# Fitting a Minibinder to a Martelella PIN-Domain Protein

The target is a putative nucleic acid-binding protein from Martelella that contains a PIN domain. Its binding site is largely helical, and its partner here is a 65-residue minibinder.

Target sequence: MTLVIDSSVIVKWFVREEGHPEAVKLLEMTEQLSCPDFALAEAANVLWRKVRLGEIGSGQAREAVGQMTVFFDSIVPSSALLEAAFDLAGTLQHSVYDCMFLACALRREGDVLVSADEKFLTKASENGFAASVRPLSGLNL

Starting binder: MLSKEEIIELIKELSGASYNSILFIFRRFDKDDKELMLEALSERAENGDPSARKIFAVFFAEFYK

Folding the sequences together gives this model.
């Protein structure tokens, strides 16, 4: 089993915000960690927005951007996910970007998307993908 | 000032430690030693050490708090 990590969780490894202890606890697990490559760009944009809003310093964000890849055993090209993500977007009536994370987790049986976006995970669960998603908060259960 | 060997041994000691124990230990070091620890943790995390990944995330967020 590989855990597919979305951008919301990546950010929580580098910033002390709500969910940070849960994101750290995920790293106690022995499962391999993966993400689609665009997740790194998306997380970087979240960090840039936090700097612009004064929530973190630019030094913290710059260092976080340079260190994101150290957590991942594999990074999946987003180009390999596009067709599946587009089909999922139609099924879920949700953005292609969010659906790329789920598409990544659906590539291999038993892989699971871990996310802090509970609204998206609820949508995925309601549409037959409950076995392929897990909320960050649910890892403590 | 911590040596490379001392940093490696500290990382090993922290591999089973709780979040709060890791924070407690980190807070006892000066800025230069904290930076050395972060660098060593980053190298080990990139090489796939799960304990180093956990400790790195705790130290990084605390260092920039």
């Amino acid at each position: 089993m590989t855990l597919v990590i979305d951008s919301s969780v990546i950010v929580k490894w580098f910033v002390r915000e709500e969910g940070h202890p849960e994101a750290v606890k995920l790293l106690e697990m022995t499962e391999q960690l993966s993400c689609p490559d665009f997740a790194l760009a998306e997380a970087a944009n979240v960090l840039w927005r936090k700097v612009r809003l004064g929530e973190i310093g630019s030094g913290q964000a710059r260092e976080a951007v340079g260190q994101m890849t150290v957590f991942f055993d594999s990074i999946v090209p987003s180009s390999a996910l596009l067709e599946a993500a587009f089909d999922l977007a139609g099924t879920l009536q949700h953005s292609v970007y969010d659906c790329m994370f789920l598409a990544c987790a659906l590539r291999r049986e038993g892989d699971v998307l871990v996310s802090a976006d509970e609204k998206f995970l609820t949508k995925a669960s309601e549409n037959g993908f409950a076995a392929s998603v897990r909320p960050l908060s649910g890892l403590n259960l | 000032m911590l040596s490379k060997e001392e940093i490696i041994e500290l990382i090993k000691e922290l591999s089973g430690a709780s979040y709060n124990s890791i924070l407690f230990i980190f807070r006892r070091f000066d800025k230069d030693d904290k930076e050395l620890m972060l660098e060593a943790l980053s190298e080990r995390a990139e090489n796939g050490d799960p304990s180093a990944r956990k400790i790195f995330a705790v130290f990084f967020a605390e260092f920039y708090k």

The site mixes nonpolar target residues (W13, F14, V24, L27, V70 and F71) with polar and charged ones, including R16, H20, E28, Q67 and D73. The binder meets it mainly through helix 4, with additional contacts from helices 2 and 3.

All structures and binding effects described here are computed predictions, not experimental observations. Each variant is compared with the parent sequence, meaning the best design up to that point. Mutations always refer to the binder.

## 1. A45→I/E46→A/N47→D

In binder helix 3, A45 and E46 both rest against target V70, while N47 has no lasting contact with the target. The binder bearing these mutations is predicted to engage the target less tightly than the parent sequence does, and it is set aside.

I45 reaches target V70 and F71, but A46 and D47 make no stable contact. Binder R53 loses its hydrogen bond to the backbone of target V70, and binder F56 loses contact with the same valine. The bulkier isoleucine may disturb the seating of helix 4, although its effect cannot be separated from the other two.

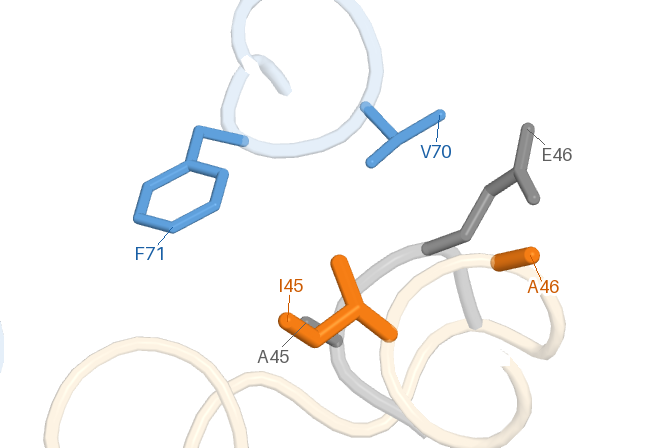
A45→I and E46→A are shown near target V70 and F71, with old side chains in gray, new ones in orange and target residues in blue. Each close-up shows one of several predicted models, with close polar atoms joined by dashes; the description keeps to bonds found in a majority of the models.

## 2. P50→A

P50, in binder helix 4, only grazes target L27 and M29. Modelling P50→A suggests essentially unchanged binding, and the parent sequence stays.

Alanine brushes the same residues just as lightly. The proline ring apparently offers the interface little that a methyl group cannot.

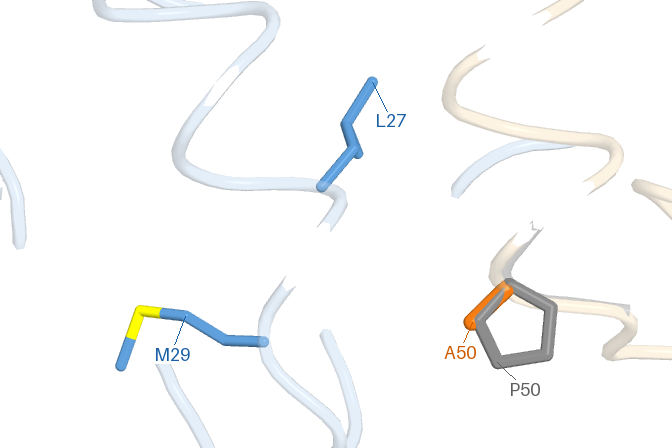
P50→A is shown beside target L27 and M29.

## 3. S42→Y/P50→R/K65→A

Binder S42, in helix 3, hydrogen-bonds to target Q67, and P50 skims target L27 and M29. The binder's terminal K65 lies near the likewise positive target R16. The predicted effect on binding is an improvement, and this variant becomes the parent sequence.

Y42 lies against target Q67 and V70, while binder A45 and E46 draw away from V70. R50 forms a salt bridge with target D73 and a hydrogen bond to the backbone of target E31. A65 removes a like-charge pairing, and binder K54 gains a salt bridge with target E28. Broader packing and better charge matching are both plausible causes, but no single mutation can be credited from this comparison.

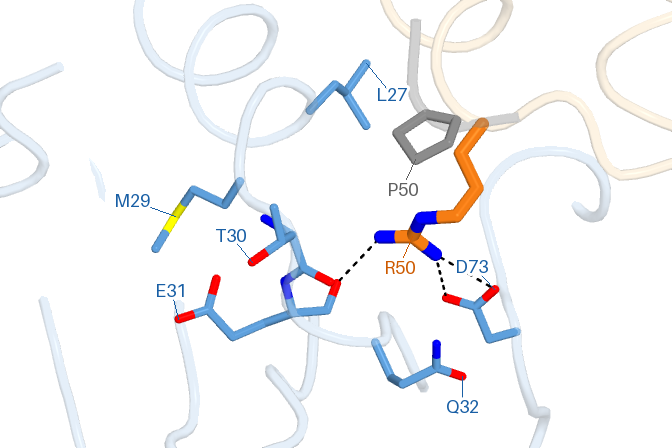
P50→R is shown with target L27, M29, T30, E31, Q32 and D73.

## 4. K54→Y/F56→M/Y64→H

All three positions lie in binder helix 4. K54 touches target V24 and pairs with E28, F56 contacts target Q67, V70 and F71, and Y64 leans on target Q60. For this variant, the predicted strength of binding shrinks sharply, so the parent sequence is retained.

Y54 spreads over target V24, L27 and E28 and hydrogen-bonds to the glutamate, while H64 adds a hydrogen bond to target E63. M56 no longer reaches target V70. The new hydrogen bonds may be poor compensation for the loss of a salt bridge and an aromatic ring.

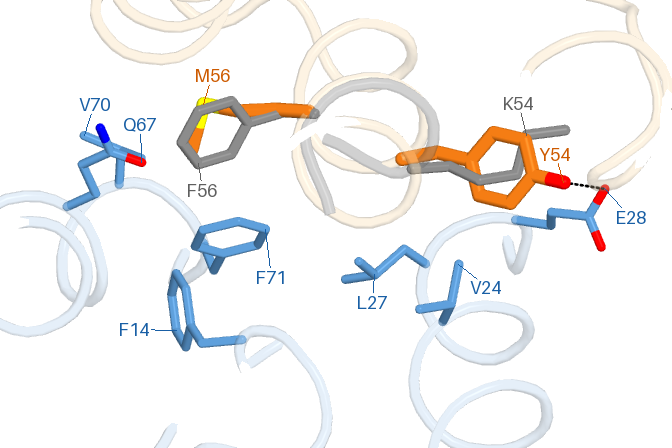
K54→Y and F56→M are shown with target F14, V24, L27, E28, Q67, V70 and F71.

## 5. R27→H/A45→G/A61→T

Binder R27, in helix 2, sits near the positive charge of target R16. Binder A45 just brushes target V70, and A61, in helix 4, lightly touches the target's W13 to R16 stretch and H20. Bearing these mutations, the binder is expected to bind less strongly, and none is kept.

H27 has no persistent contact, and G45 remains marginal. T61 fits against target F14, V15 and H20, hydrogen-bonding to the histidine. These contacts look favorable and do not explain the decline. One possibility is that glycine and threonine, both poorer helix formers than alanine, destabilize the binder.

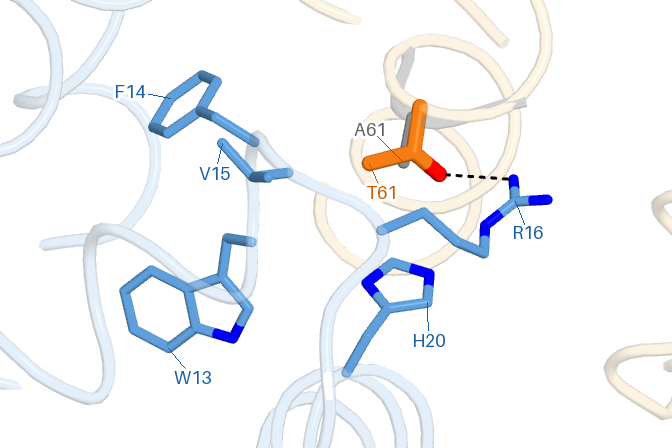
A61→T is shown with target W13, F14, V15, R16 and H20.

## 6. Y19→K/K54→L/A57→M

Y19, in binder helix 2, covers target H20 and V24 and hydrogen-bonds to H20. Binder K54 pairs with target E28, and A57, in helix 4, nestles against target W13 and F71. The modelled interaction suffers greatly, and the parent sequence stands.

K19 loses its hold on the target, and L54 touches target L27 and E28 without any charge pairing. M57 extends to target W13, F14, L27 and F71, while binder R53 and F56 lose their links to target V70. Crowding by methionine could contribute, as could either of the other changes.

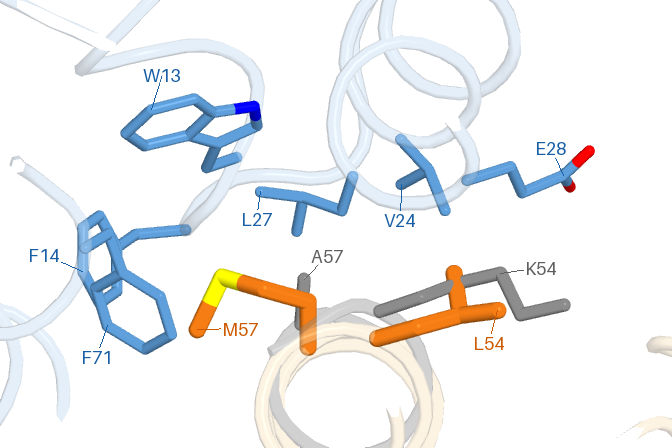
A57→M and K54→L are shown with target W13, F14, V24, L27, E28 and F71.

## 7. F56→H

The ring of binder F56 lies against target Q67, V70 and F71. The binder bearing F56→H is predicted to hold the target less tightly than the parent sequence does, so phenylalanine stays.

H56 hydrogen-bonds to target Q67 but gives up the packing. Histidine is smaller and more polar than phenylalanine, and the result suggests that covering this largely nonpolar patch is worth more than a hydrogen bond at its edge.

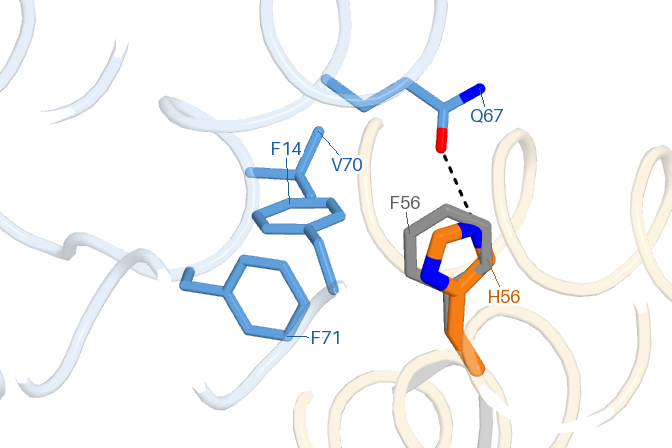
F56→H is shown with target F14, Q67, V70 and F71.

## 8. R50→Y/R53→V/Y64→N

Binder R50 and R53 both form salt bridges with target D73. R50 also bonds to the target backbone at E31, and R53 to the backbone at V70 and F71, while binder Y64 touches target Q60. The calculation suggests far poorer binding, and the variant is dropped.

No reliable bound arrangement emerges, so new contacts cannot be described. Removing both arginines is a likely cause, since neither replacement can pair its charge with the aspartate, but Y64→N may share responsibility.

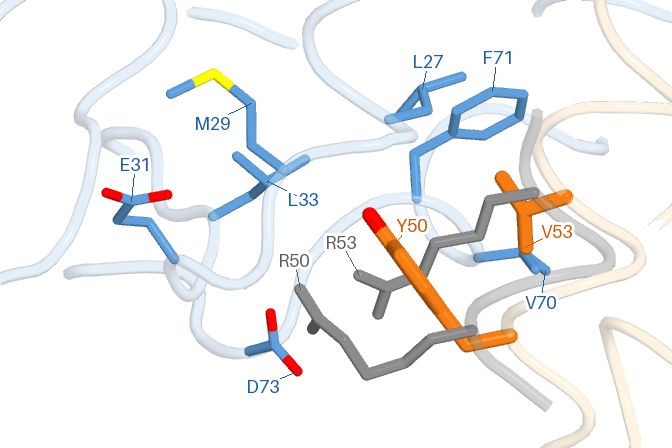
R53→V and R50→Y are shown with target L27, M29, E31, L33, V70, F71 and D73.

## 9. F60→W

F60, in binder helix 4, sits among target F14, Q60, E63 and A64. The computed effect of F60→W on binding is a large reduction, and the parent sequence is unchanged.

Tryptophan keeps those neighbors and adds a hydrogen bond to target Q67, although binder A57 loses touch with target W13. The contacts alone hardly account for so large a penalty. The larger ring may fit only with strain in a space suited to phenylalanine.

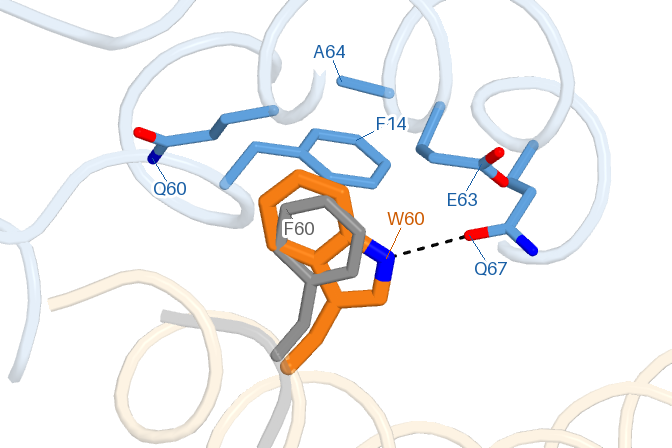
F60→W is shown with target F14, Q60, E63, A64 and Q67.

## 10. Y42→N

Binder Y42 spans target Q67 and V70. For the Y42→N variant, the predicted strength of binding falls, and tyrosine is retained.

N42 reaches only target Q67. Binder A45 and E46 return to target V70, while F56 loses contact with it. This single mutation supports a role for the tyrosine itself, probably because its broad ring covers the valine as a short amide cannot.

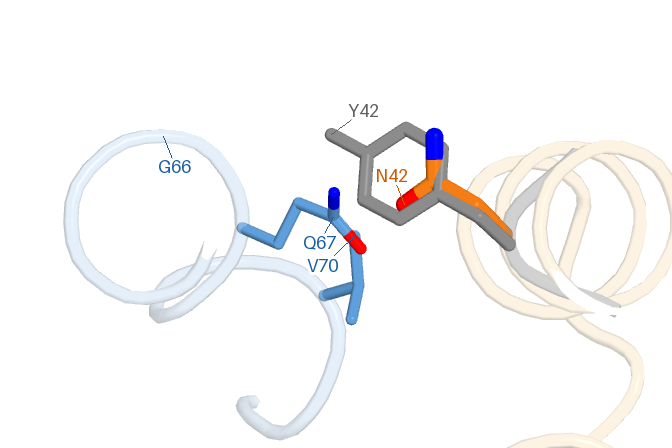
Y42→N is shown with target G66, Q67 and V70.

## 11. L41→A

L41, in binder helix 3, makes no sustained contact with the target. Bearing L41→A, the binder is predicted to bind more strongly, and it becomes the parent sequence.

A41 makes no such contact either. Elsewhere, binder F56 gains contact with target F14, while Y19 loses its hydrogen bond to target H20 and A57 eases away from target W13. The effect appears indirect: a smaller side chain may let the binder's helices settle differently, though the contacts do not establish this.

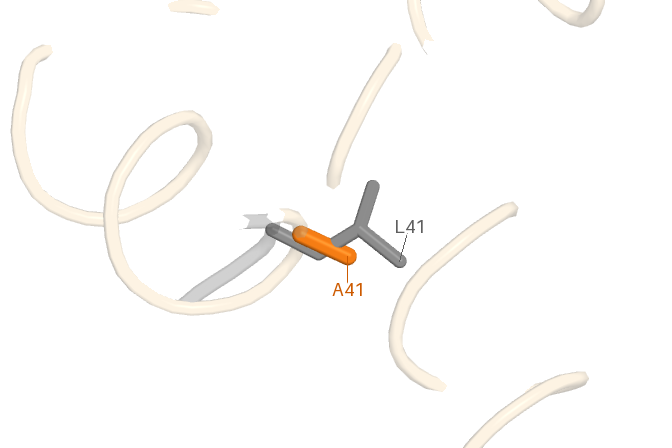
L41→A is shown with no target residue close enough to be drawn.

## 12. R27→K/A57→K/Y64→W

Binder R27 lies near target R16, A57 touches target F71, and Y64 rests on target Q60. The predicted interaction between the target and this variant suffers severely, so it is discarded.

The model finds no dependable placement for the binder. A57→K is a reasonable suspect because it directs a long, charged side chain toward nonpolar surface, but the other mutations cannot be excluded.

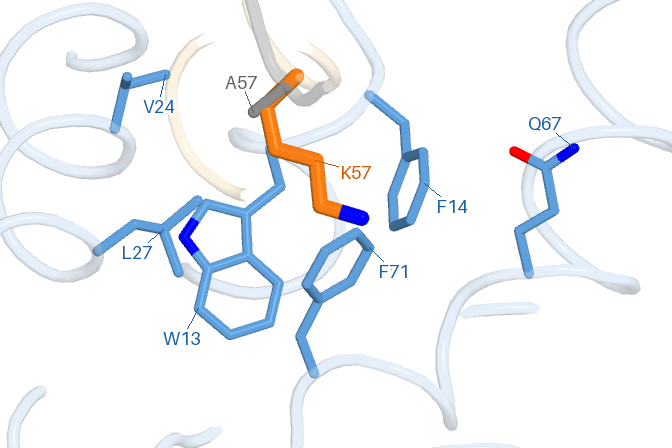
A57→K is shown with target W13, F14, V24, L27, Q67 and F71.

## 13. Y42→S/R53→G/V58→E

Binder Y42 covers target Q67 and V70, and R53 bonds to target D73 and the backbone of V70 and F71. V58, in binder helix 4, meets target V24. The binder bearing these mutations is expected to engage the target much less tightly, and the parent sequence remains.

S42 hydrogen-bonds to target Q67, G53 scarcely reaches the target, and E58 sets a charge against target V24. Binder F56 also loses target F14 and V70. Lost packing, lost arginine bonds and a glycine within a helix could each contribute.

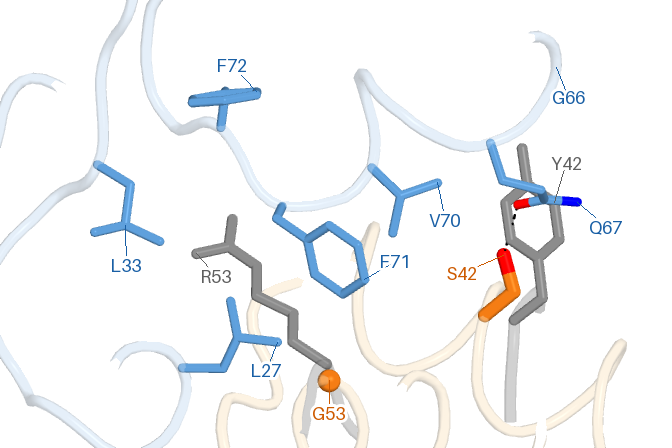
R53→G and Y42→S are shown with target L27, L33, G66, Q67, V70, F71 and F72.

## 14. Y19→F/F60→L/E62→D

Binder Y19 lies over target H20, P21 and V24, and F60 occupies the space by target F14, Q60, E63 and A64. E62, in binder helix 4, forms a salt bridge with target R16. Modelling suggests much poorer binding, and these mutations are not carried forward.

F19 and D62 preserve their predecessors' contacts, whereas L60 keeps only target F14 and E63, and binder F56 loses target F14. Underfilling at position 60 is the most visible explanation, though it is not isolated. Together with F60→W, this hints at a narrow size preference.

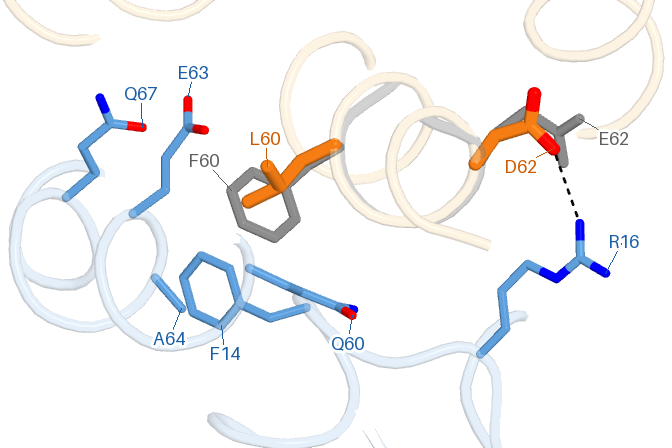
F60→L and E62→D are shown with target F14, R16, Q60, E63, A64 and Q67.

## 15. L23→F/A61→V/E62→H

L23, in binder helix 2, just reaches target R16. Binder A61 grazes target W13, F14, R16 and H20, and E62 pairs with target R16. The predicted effect on binding is about neutral, and the parent sequence is kept.

F23 has no regular target contact. V61 sits against target F14, V15, R16 and H20, while H62 touches target R16 without a salt bridge. Added packing may offset the lost charge pair, or neither may matter much.

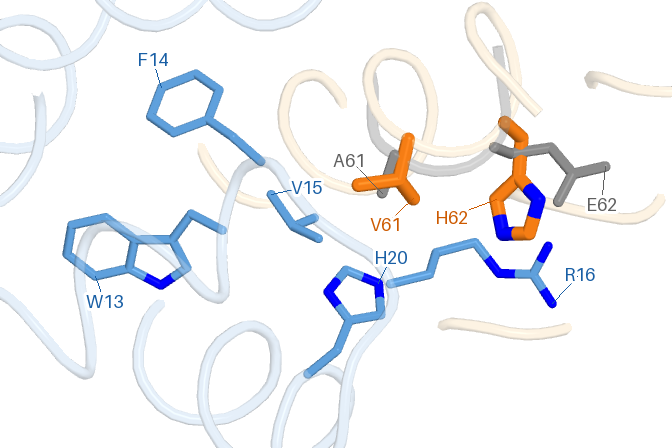
A61→V and E62→H are shown with target W13, F14, V15, R16 and H20.

## 16. A57→F

The methyl group of binder A57 rests on target F71. For the A57→F variant, the computed strength of binding drops steeply, and alanine stays.

F57 contacts target W13, F14, L27 and F71, but binder R53 loses its backbone hydrogen bond to target V70, and F56 loses target F14 and V70. The variant containing M57 shows similar losses at V70. A bulky residue here probably acts as a wedge, gaining contacts while displacing its neighbors.

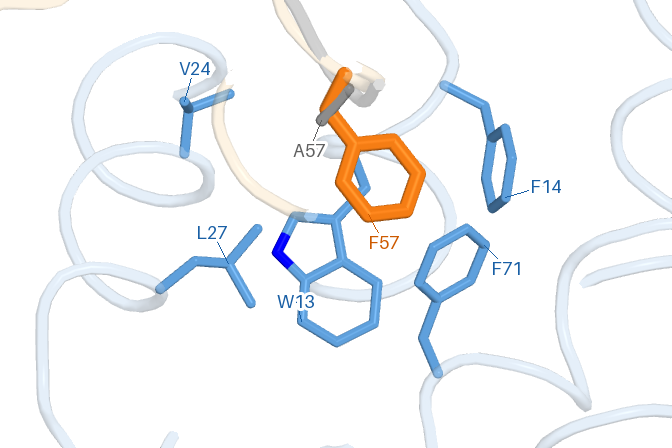
A57→F is shown with target W13, F14, V24, L27 and F71.

## The resulting design

The best design overall is variant 11, which carries L41→A/S42→Y/P50→R/K65→A. It is predicted to bind far better than the starting binder, and its interface is modelled with confidence.

Final binder: MLSKEEIIELIKELSGASYNSILFIFRRFDKDDKELMLEAAYERAENGDRSARKIFAVFFAEFYA

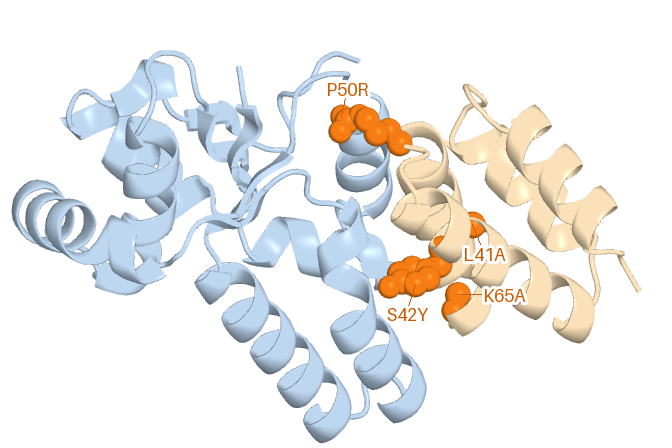
The whole final complex is shown with the target in pale blue, the binder in pale orange and the side chains that differ from the start as orange spheres.

## What the target wants from a binder

The predictions favor a closely fitted nonpolar face on binder helix 4. Single mutations support phenylalanine at 56, against target F14, Q67, V70 and F71, and at 60, beside target F14 and A64, with a small alanine at 57. In binder helix 3, they favor tyrosine at 42 to cover target V70, and alanine over leucine at 41, away from the interface.

Around this core, the predictions favor binder arginines at 50 and 53 for target D73 and nearby backbone, and lysine at 54 for target E28. Binder Y19 and V58 cover target V24. These preferences are less certain because they come from combined mutations, and the salt bridge from binder E62 to target R16 appears replaceable in at least one combination.

The changes to avoid are bulk at binder position 57, resizing the ring at 60, smaller polar residues at 42 or 56, and removal of the arginines facing target D73. An extra hydrogen bond or contact is no assurance of better predicted binding when it comes at the expense of this fit.